Biochemist: The target is a plasmid stabilization protein from Pseudomonadota, or possibly one domain of it. We start from a 67-residue minibinder.

The target sequence is: MTARAQADVGRLHRFLVEKDIQTAKRAVLAIRDALVPLRQSPEIGRPVEDHPGLRELVIEFGASGYLAMYRFEPALDTVSILAIKHQLEDDYT

The starting binder is: RKPKIYMSEEAIKEFAIDFAKKFKGISEEAAIAFFKGLSRLMNEDASEEEIKEDVEIFKKMLKEYMQ

A model of the two together, with the target as the first chain:
Amino acid sequence: MTARAQADVGRLHRFLVEKDIQTAKRAVLAIRDALVPLRQSPEIGRPVEDHPGLRELVIEFGASGYLAMYRFEPALDTVSILAIKHQLEDDYT
Amino acid sequence: RKPKIYMSEEAIKEFAIDFAKKFKGISEEAAIAFFKGLSRLMNEDASEEEIKEDVEIFKKMLKEYMQ
Repeated sequence: MTARAQADVGRLHRFLVEKDIQTAKRAVLAIRDALVPLRQSPEIGRPVEDHPGLRELVIEFGASGYLAMYRFEPALDTVSILAIKHQLEDDYT
Repeated sequence: RKPKIYMSEEAIKEFAIDFAKKFKGISEEAAIAFFKGLSRLMNEDASEEEIKEDVEIFKKMLKEYMQ
């Protein structure tokens, strides 16, 4: 493999990694923007049937999103995030 | 005075698997760095020990999934 070919492969690899990093950063920011307000308003999530205290919050991101399951524990002054799932799996059951 | 946001071990594990599926081109090291950053952003006053514990759970699950 020539030195030029090795440089081209390295540049392509870096480009692909950088695109995934930008997408990952956007996902992290979307999750943060959805979850941090729970510190002030833990009641904004939808209550889960038959599970007192458990709530769901939809996190918008792209064509699909994430679903956060959480519980507010006032005695501990804590919002407990119990699960964060990408909703795409529900579409393929 | 503000409530802390706590992630359970199960939530961290599920996030690690979903993250690896979503971002196949990202390195393990970069994925760990992003999770650490998220943990700090969610709890500005979190201790280093709290962050380390959560990061170790994420890292372990990520390694198991990506093998």

What does the site look like?

Structural biologist: It spans a helical surface, including target V28, I31, L35 and R39, and strands that include target D77 through H86. All structures and binding outcomes here are computed predictions, not measurements. Each candidate is built on, and compared with, the best design so far, our baseline.

Biochemist: Could E10M weaken the interaction with the target?

Structural biologist: Unlikely; it is predicted to stay similar. The replacement trades a negative charge in the binder's first helix for a flexible, nonpolar side chain. Neither version docks convincingly, so there are no reliable contacts to compare. The start remains our baseline.

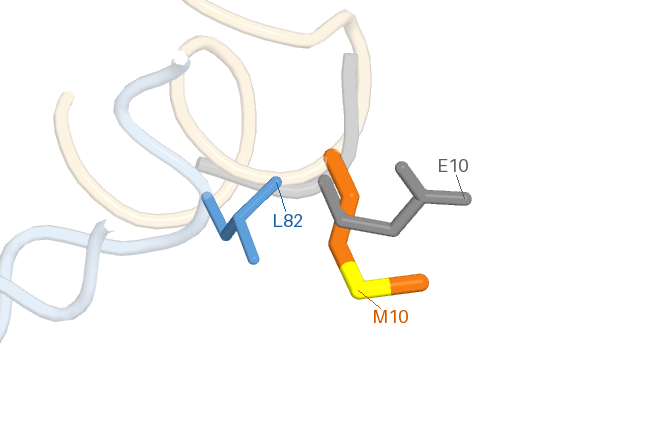
E10M beside target L82, with the old side chain gray, the new one orange and target residues blue. Dashes in these pictures mark polar contacts in a single prediction; some don't hold up in repeat predictions, and the text doesn't count them.

Biochemist: What happens to binding with D18T+M42Q?

Structural biologist: Predicted binding decreases, so we drop the pair. The binder's first helix loses an acid and its second gains a polar amide. Its placement is still uncertain, so contacts cannot explain the decline.

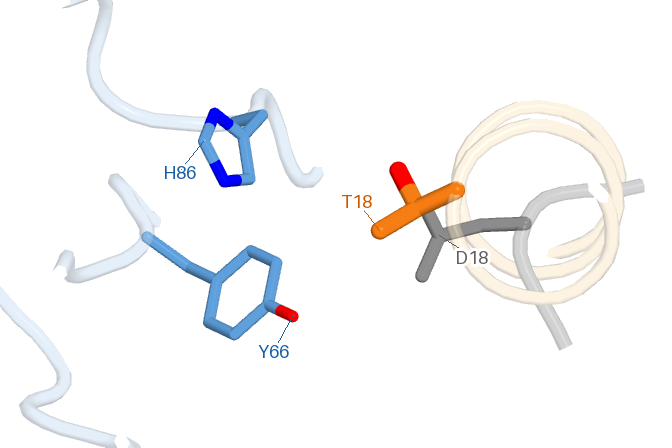
D18T with target Y66 and H86.

Biochemist: Does K22R+M42L make a better or a worse binder?

Structural biologist: A far better one in the prediction, and our new baseline. The binder now takes a defined position. Its R22, in the first helix, hydrogen-bonds to target Y66 and H86 and rests against that histidine. Its L42, in the second helix, meets target L35 and makes a backbone hydrogen bond to target R39. Arginine offers a broader hydrogen-bonding group than lysine, and leucine suits a nonpolar neighbor, but I cannot divide the credit.

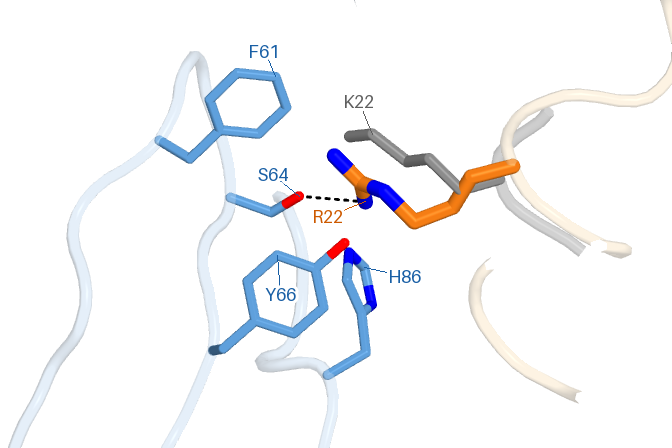
K22R with target F61, S64, Y66 and H86.

Biochemist: What is the effect of A11I+E14I?

Structural biologist: Negative, and strongly so in the model. In the first helix, binder A11 nestles against target I81, L82 and A83, whereas isoleucine touches only L82. Binder E14 hydrogen-bonds to the backbone of target I84, which an isoleucine side chain cannot do. Binder S8 also loses its bonds to target I81. Crowding and lost polarity may both contribute.

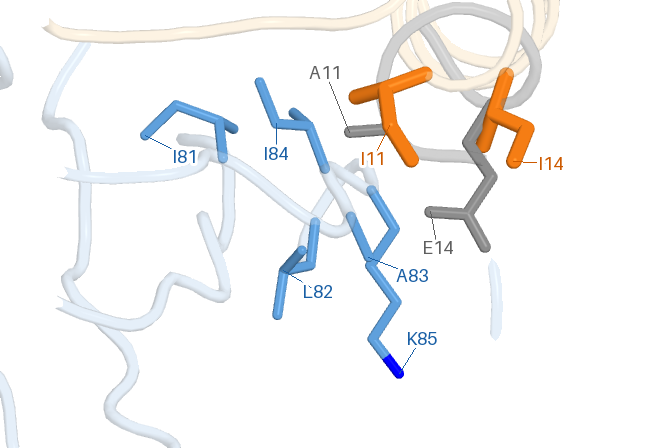
A11I+E14I with target I81 through K85.

Biochemist: What do you predict for complex formation with R1L+E14S?

Structural biologist: It is predicted to be disfavored. Binder position 1 only grazes target D77 either way. Serine at binder position 14 keeps the bond to target I84 and touches target A83. Some contacts appear nearby, but binder P3 loses its bond to target R39, and binder I5 leaves target L35. Those distant losses may matter, though their cause is unclear.

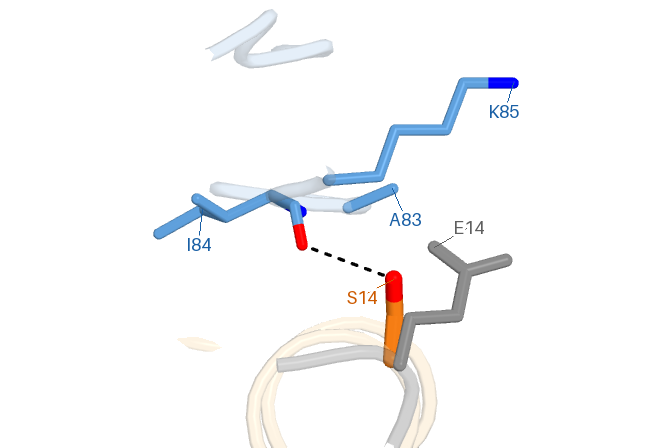
E14S with target A83, I84 and K85.

Biochemist: Does E14D+L41V bind more tightly or more loosely than the baseline?

Structural biologist: Neither; it is expected to bind about as well, so the baseline stays. Binder D14 keeps the bond to target I84 and adds a salt bridge to target K85. In the second helix, binder V41 lies against target R32 as leucine does, adding a backbone bond to target R39. The same binder P3 and I5 contacts disappear again, perhaps offset here by the gains.

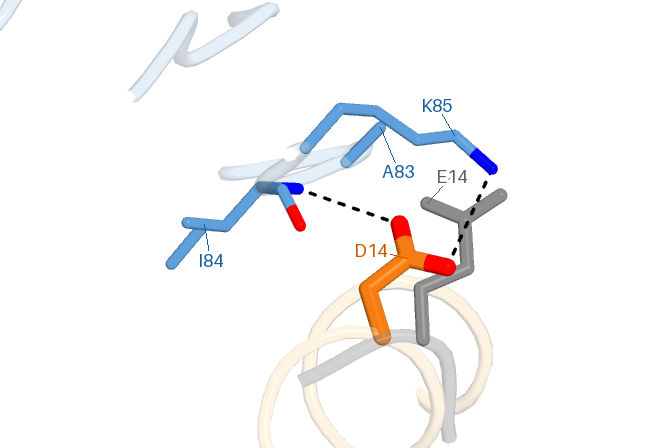
E14D with target A83, I84 and K85.

Biochemist: Could L38F weaken the interaction?

Structural biologist: Yes, it is predicted to weaken it greatly. Binder L38, in the second helix, fits against target V28, I31 and R32. With phenylalanine, no dependable complex emerges. Both residues are hydrophobic, so I suspect the larger, rigid ring does not fit.

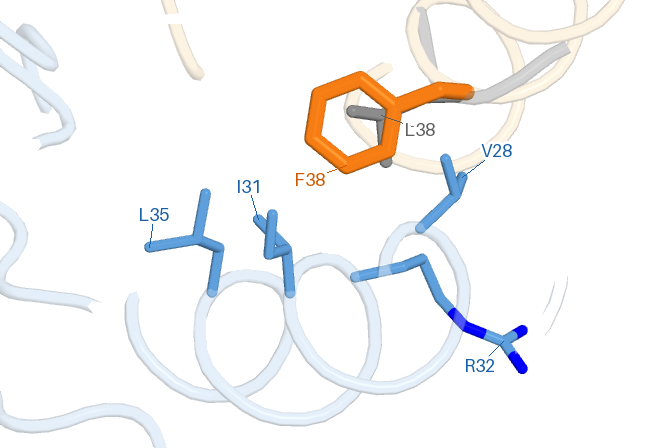
L38F with target V28, I31, R32 and L35.

Biochemist: Suppose I introduce D45Y. What happens to binding?

Structural biologist: Computed binding falls sharply. Binder D45 sits in a loop and forms a salt bridge with target R39. Tyrosine removes the charge and adds bulk, and the binder no longer docks convincingly. That suggests the charge pair helps anchor it.

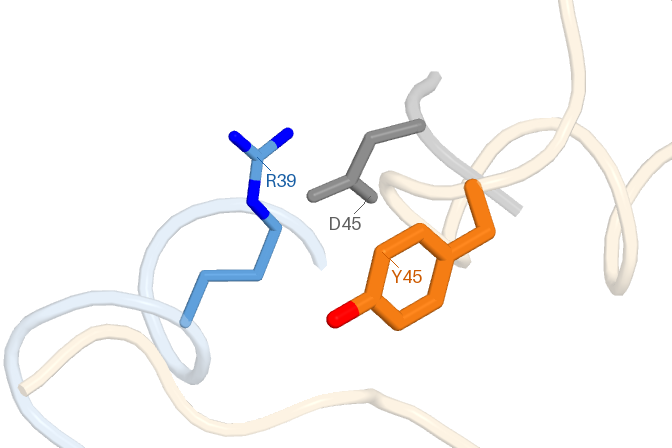
D45Y with target R39.

Biochemist: Is the A11L+L42Y candidate a better or a worse binder?

Structural biologist: A far worse one, by prediction. Binder A11 lies against the target strand at I81 to A83, and binder L42 against target L35. Both grow larger, and the binder's placement becomes uncertain. Either could be overfilling a snug space.

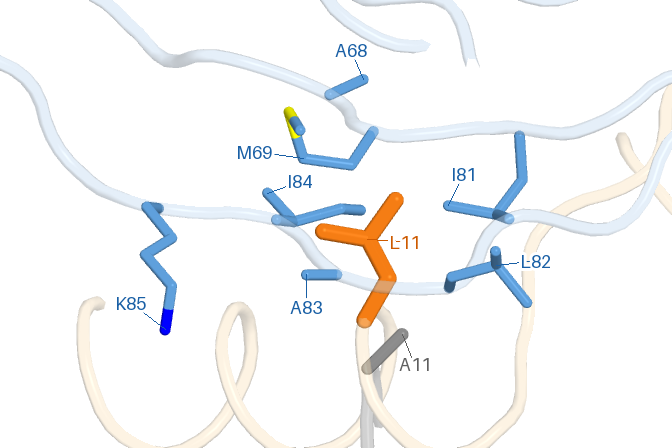
A11L laid onto the baseline's pose, with target A68, M69 and I81 through K85.

Biochemist: The effect of K2N+P3G?

Structural biologist: Neutral in the model, so neither is kept. In the binder's opening loop, N2 hydrogen-bonds to target R39, where lysine simply leans against it. Binder G3 retains a backbone bond to that arginine but gives up proline's packing against target R39, F72 and D77. The gains and losses may cancel.

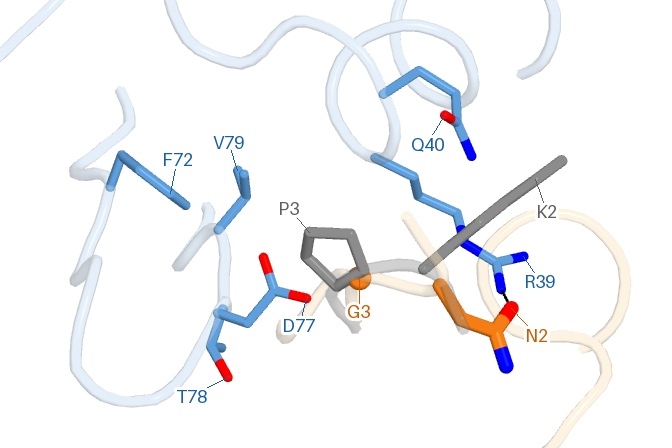
K2N+P3G with target R39, Q40, F72 and D77 through V79.

Biochemist: How does R22S+L42M affect complex formation?

Structural biologist: It is predicted to be strongly disfavored, with no well-defined complex. Serine is probably too short to reproduce binder R22's bonds to target Y66 and H86, and methionine may fit target L35 less well than leucine. With both changed, I cannot say which costs more.

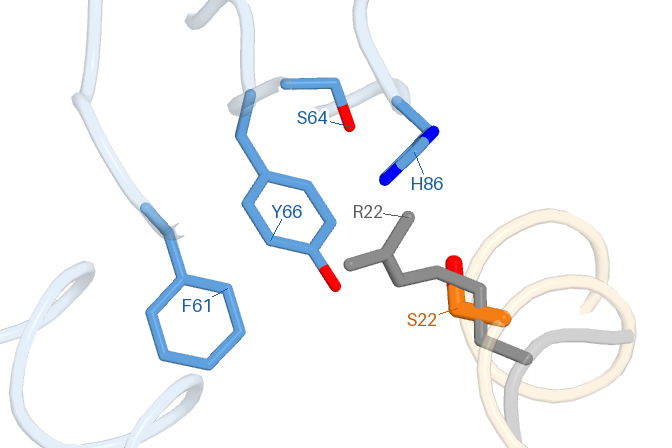
R22S with target F61, S64, Y66 and H86.

Biochemist: Does Y6K bind more tightly or more loosely than the baseline?

Structural biologist: More tightly, the prediction says, and we carry it forward. Binder position 6 lies in a strand whose backbone hydrogen-bonds to target V79 and I81. Lysine preserves those bonds while losing tyrosine's contact with target S80. The ring seems dispensable for strand pairing, but the contacts do not explain the improvement.

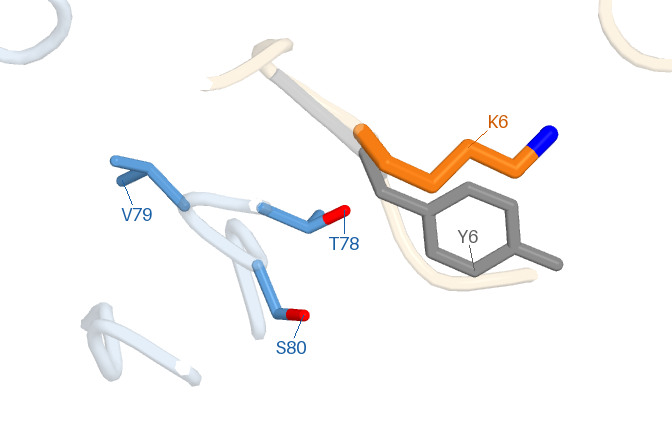
Y6K with target T78, V79 and S80.

Biochemist: Could F23L weaken the interaction?

Structural biologist: Yes, a large loss is predicted. Binder F23, in the loop after the first helix, covers target D20, T23 and A24. Leucine reaches only the latter two. Binder G25 also loses its backbone bond to target D20, and binder I26 leaves target I21. The broad ring may hold this whole loop against the target helix.

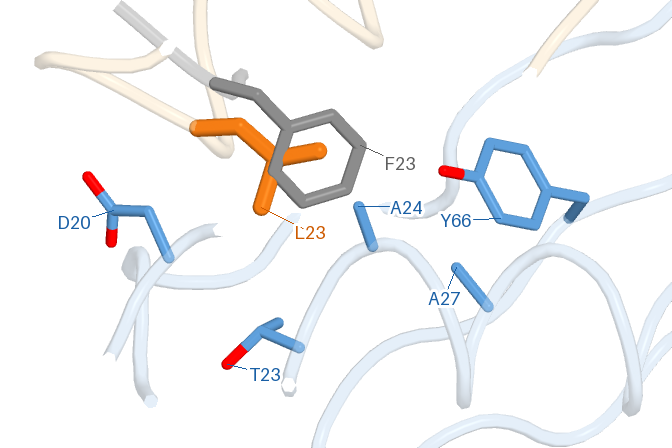
F23L with target D20, T23, A24, A27 and Y66.

Biochemist: What happens to binding if I introduce D18L+F23L?

Structural biologist: Predicted binding drops steeply. Replacing binder D18 removes a like charge near target E89 and adds packing against target Y66, which sounds helpful. But binder L23 touches only target A24, and binder I26 loses target D20. Since F23L alone is so costly, this says little against D18L itself.

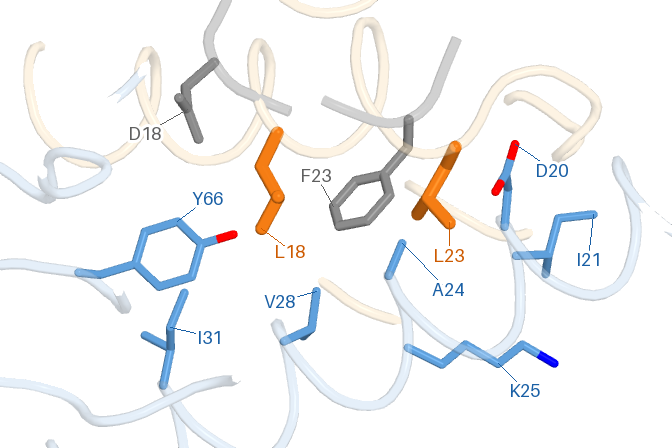
D18L+F23L with target D20, I21, A24, K25, V28, I31 and Y66.

Biochemist: Does F15V+E44D give a better or a worse binder?

Structural biologist: A worse one, as modelled. From the first helix, binder F15 bridges target I31 in the helix and I84 in the strand. The smaller valine reaches only the latter. Either acid at binder loop position 44 merely brushes target R39, so the lost bridge is a plausible cause, though it is not isolated.

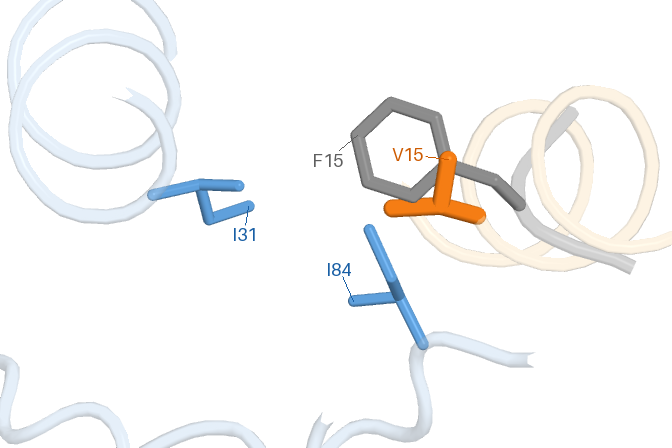
F15V with target I31 and I84.

Biochemist: And R22S+F23Y?

Structural biologist: Neutral, by prediction, so the baseline stands. Binder S22 scarcely reaches target H86, where arginine makes close contact. Binder Y23 keeps a ring against target T23 and A24 and adds a hydrogen bond to target Y66, which may compensate. So binder R22 is not indispensable in this setting.

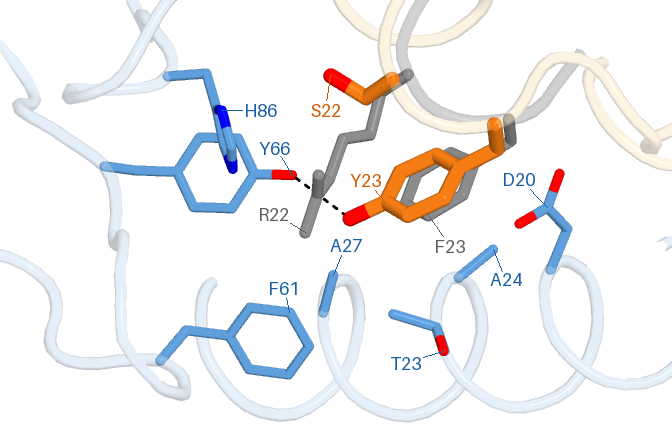
R22S+F23Y with target D20, T23, A24, A27, F61, Y66 and H86.

Biochemist: What does K2N+L41G do to complex formation?

Structural biologist: It is predicted to be favored, and this becomes the baseline. Binder N2 keeps contact with target R39 but not Q40. Binder G41 only skims target R32 and V36, giving up leucine's packing against that arginine. Target V28 now meets binder F19 instead of binder F34. Glycine usually destabilizes helices, but less bulk might let this one settle differently. Neither replacement can claim the gain alone.

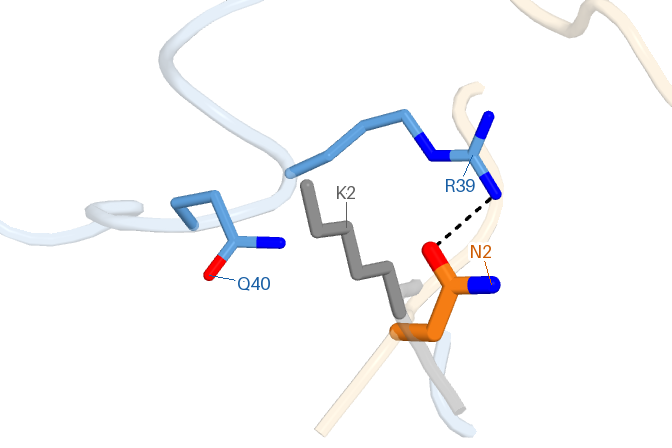
K2N with target R39 and Q40.

Biochemist: Does N2G+R22P bind more tightly or more loosely than that baseline?

Structural biologist: Far more loosely, in the prediction. Binder G2 trades packing against target R39 for a backbone bond. Binder P22 loses arginine's hydrogen bond and packing with target H86, while binder K24 and G25 lose their backbone bonds to target D20. Proline lacks a backbone amide hydrogen and may distort the helix end and the following loop.

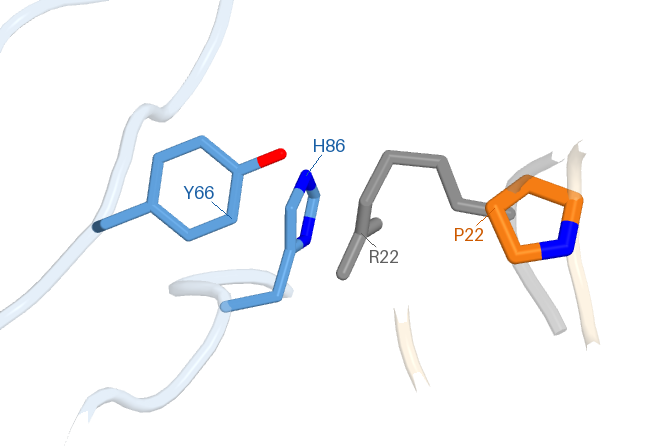
R22P with target Y66 and H86.

Biochemist: Which design comes out best overall?

Structural biologist: The one carrying K2N+Y6K+K22R+L41G+M42L. It is predicted to bind far better than the start, with a confidently modelled interface.

Its sequence is: RNPKIKMSEEAIKEFAIDFAKRFKGISEEAAIAFFKGLSRGLNEDASEEEIKEDVEIFKKMLKEYMQ

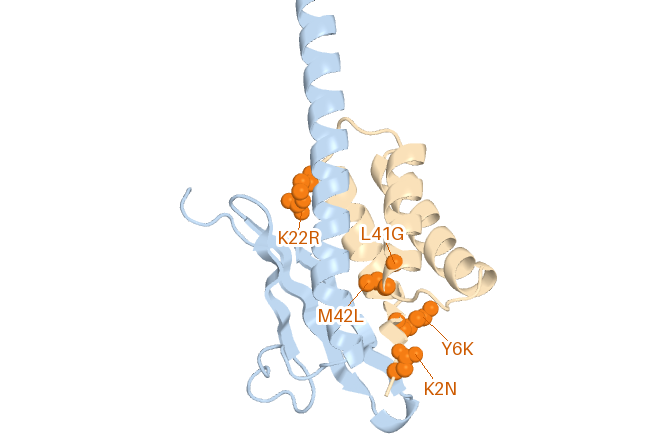
The final complex, with the target pale blue, the binder pale orange and side chains that differ from the start as orange spheres.

Biochemist: So what does this target want from a binder?

Structural biologist: The predictions favor backbone pairing of binder residues 4 to 8 with target D77, V79 and I81, beside a closely fitted nonpolar surface. On the binder, that means a small A11 against the target strand, F15 bridging strand and helix, and leucines at 38 and 42 against the target helix. They also favor an aromatic ring at binder position 23 and an acid at 45 facing target R39.

Binder position 14 seems suited to an acidic side chain. Arginine at binder position 22 suits target H86, although serine is tolerated alongside binder Y23. Binder positions 6 and 41 need no large hydrophobic group.

The predictions argue against a ring at binder position 38, leucine at 23 and tyrosine at 45. Less certainly, because these come in pairs, they also discourage extra bulk at 11 or 42, a smaller residue at 15 and proline at 22.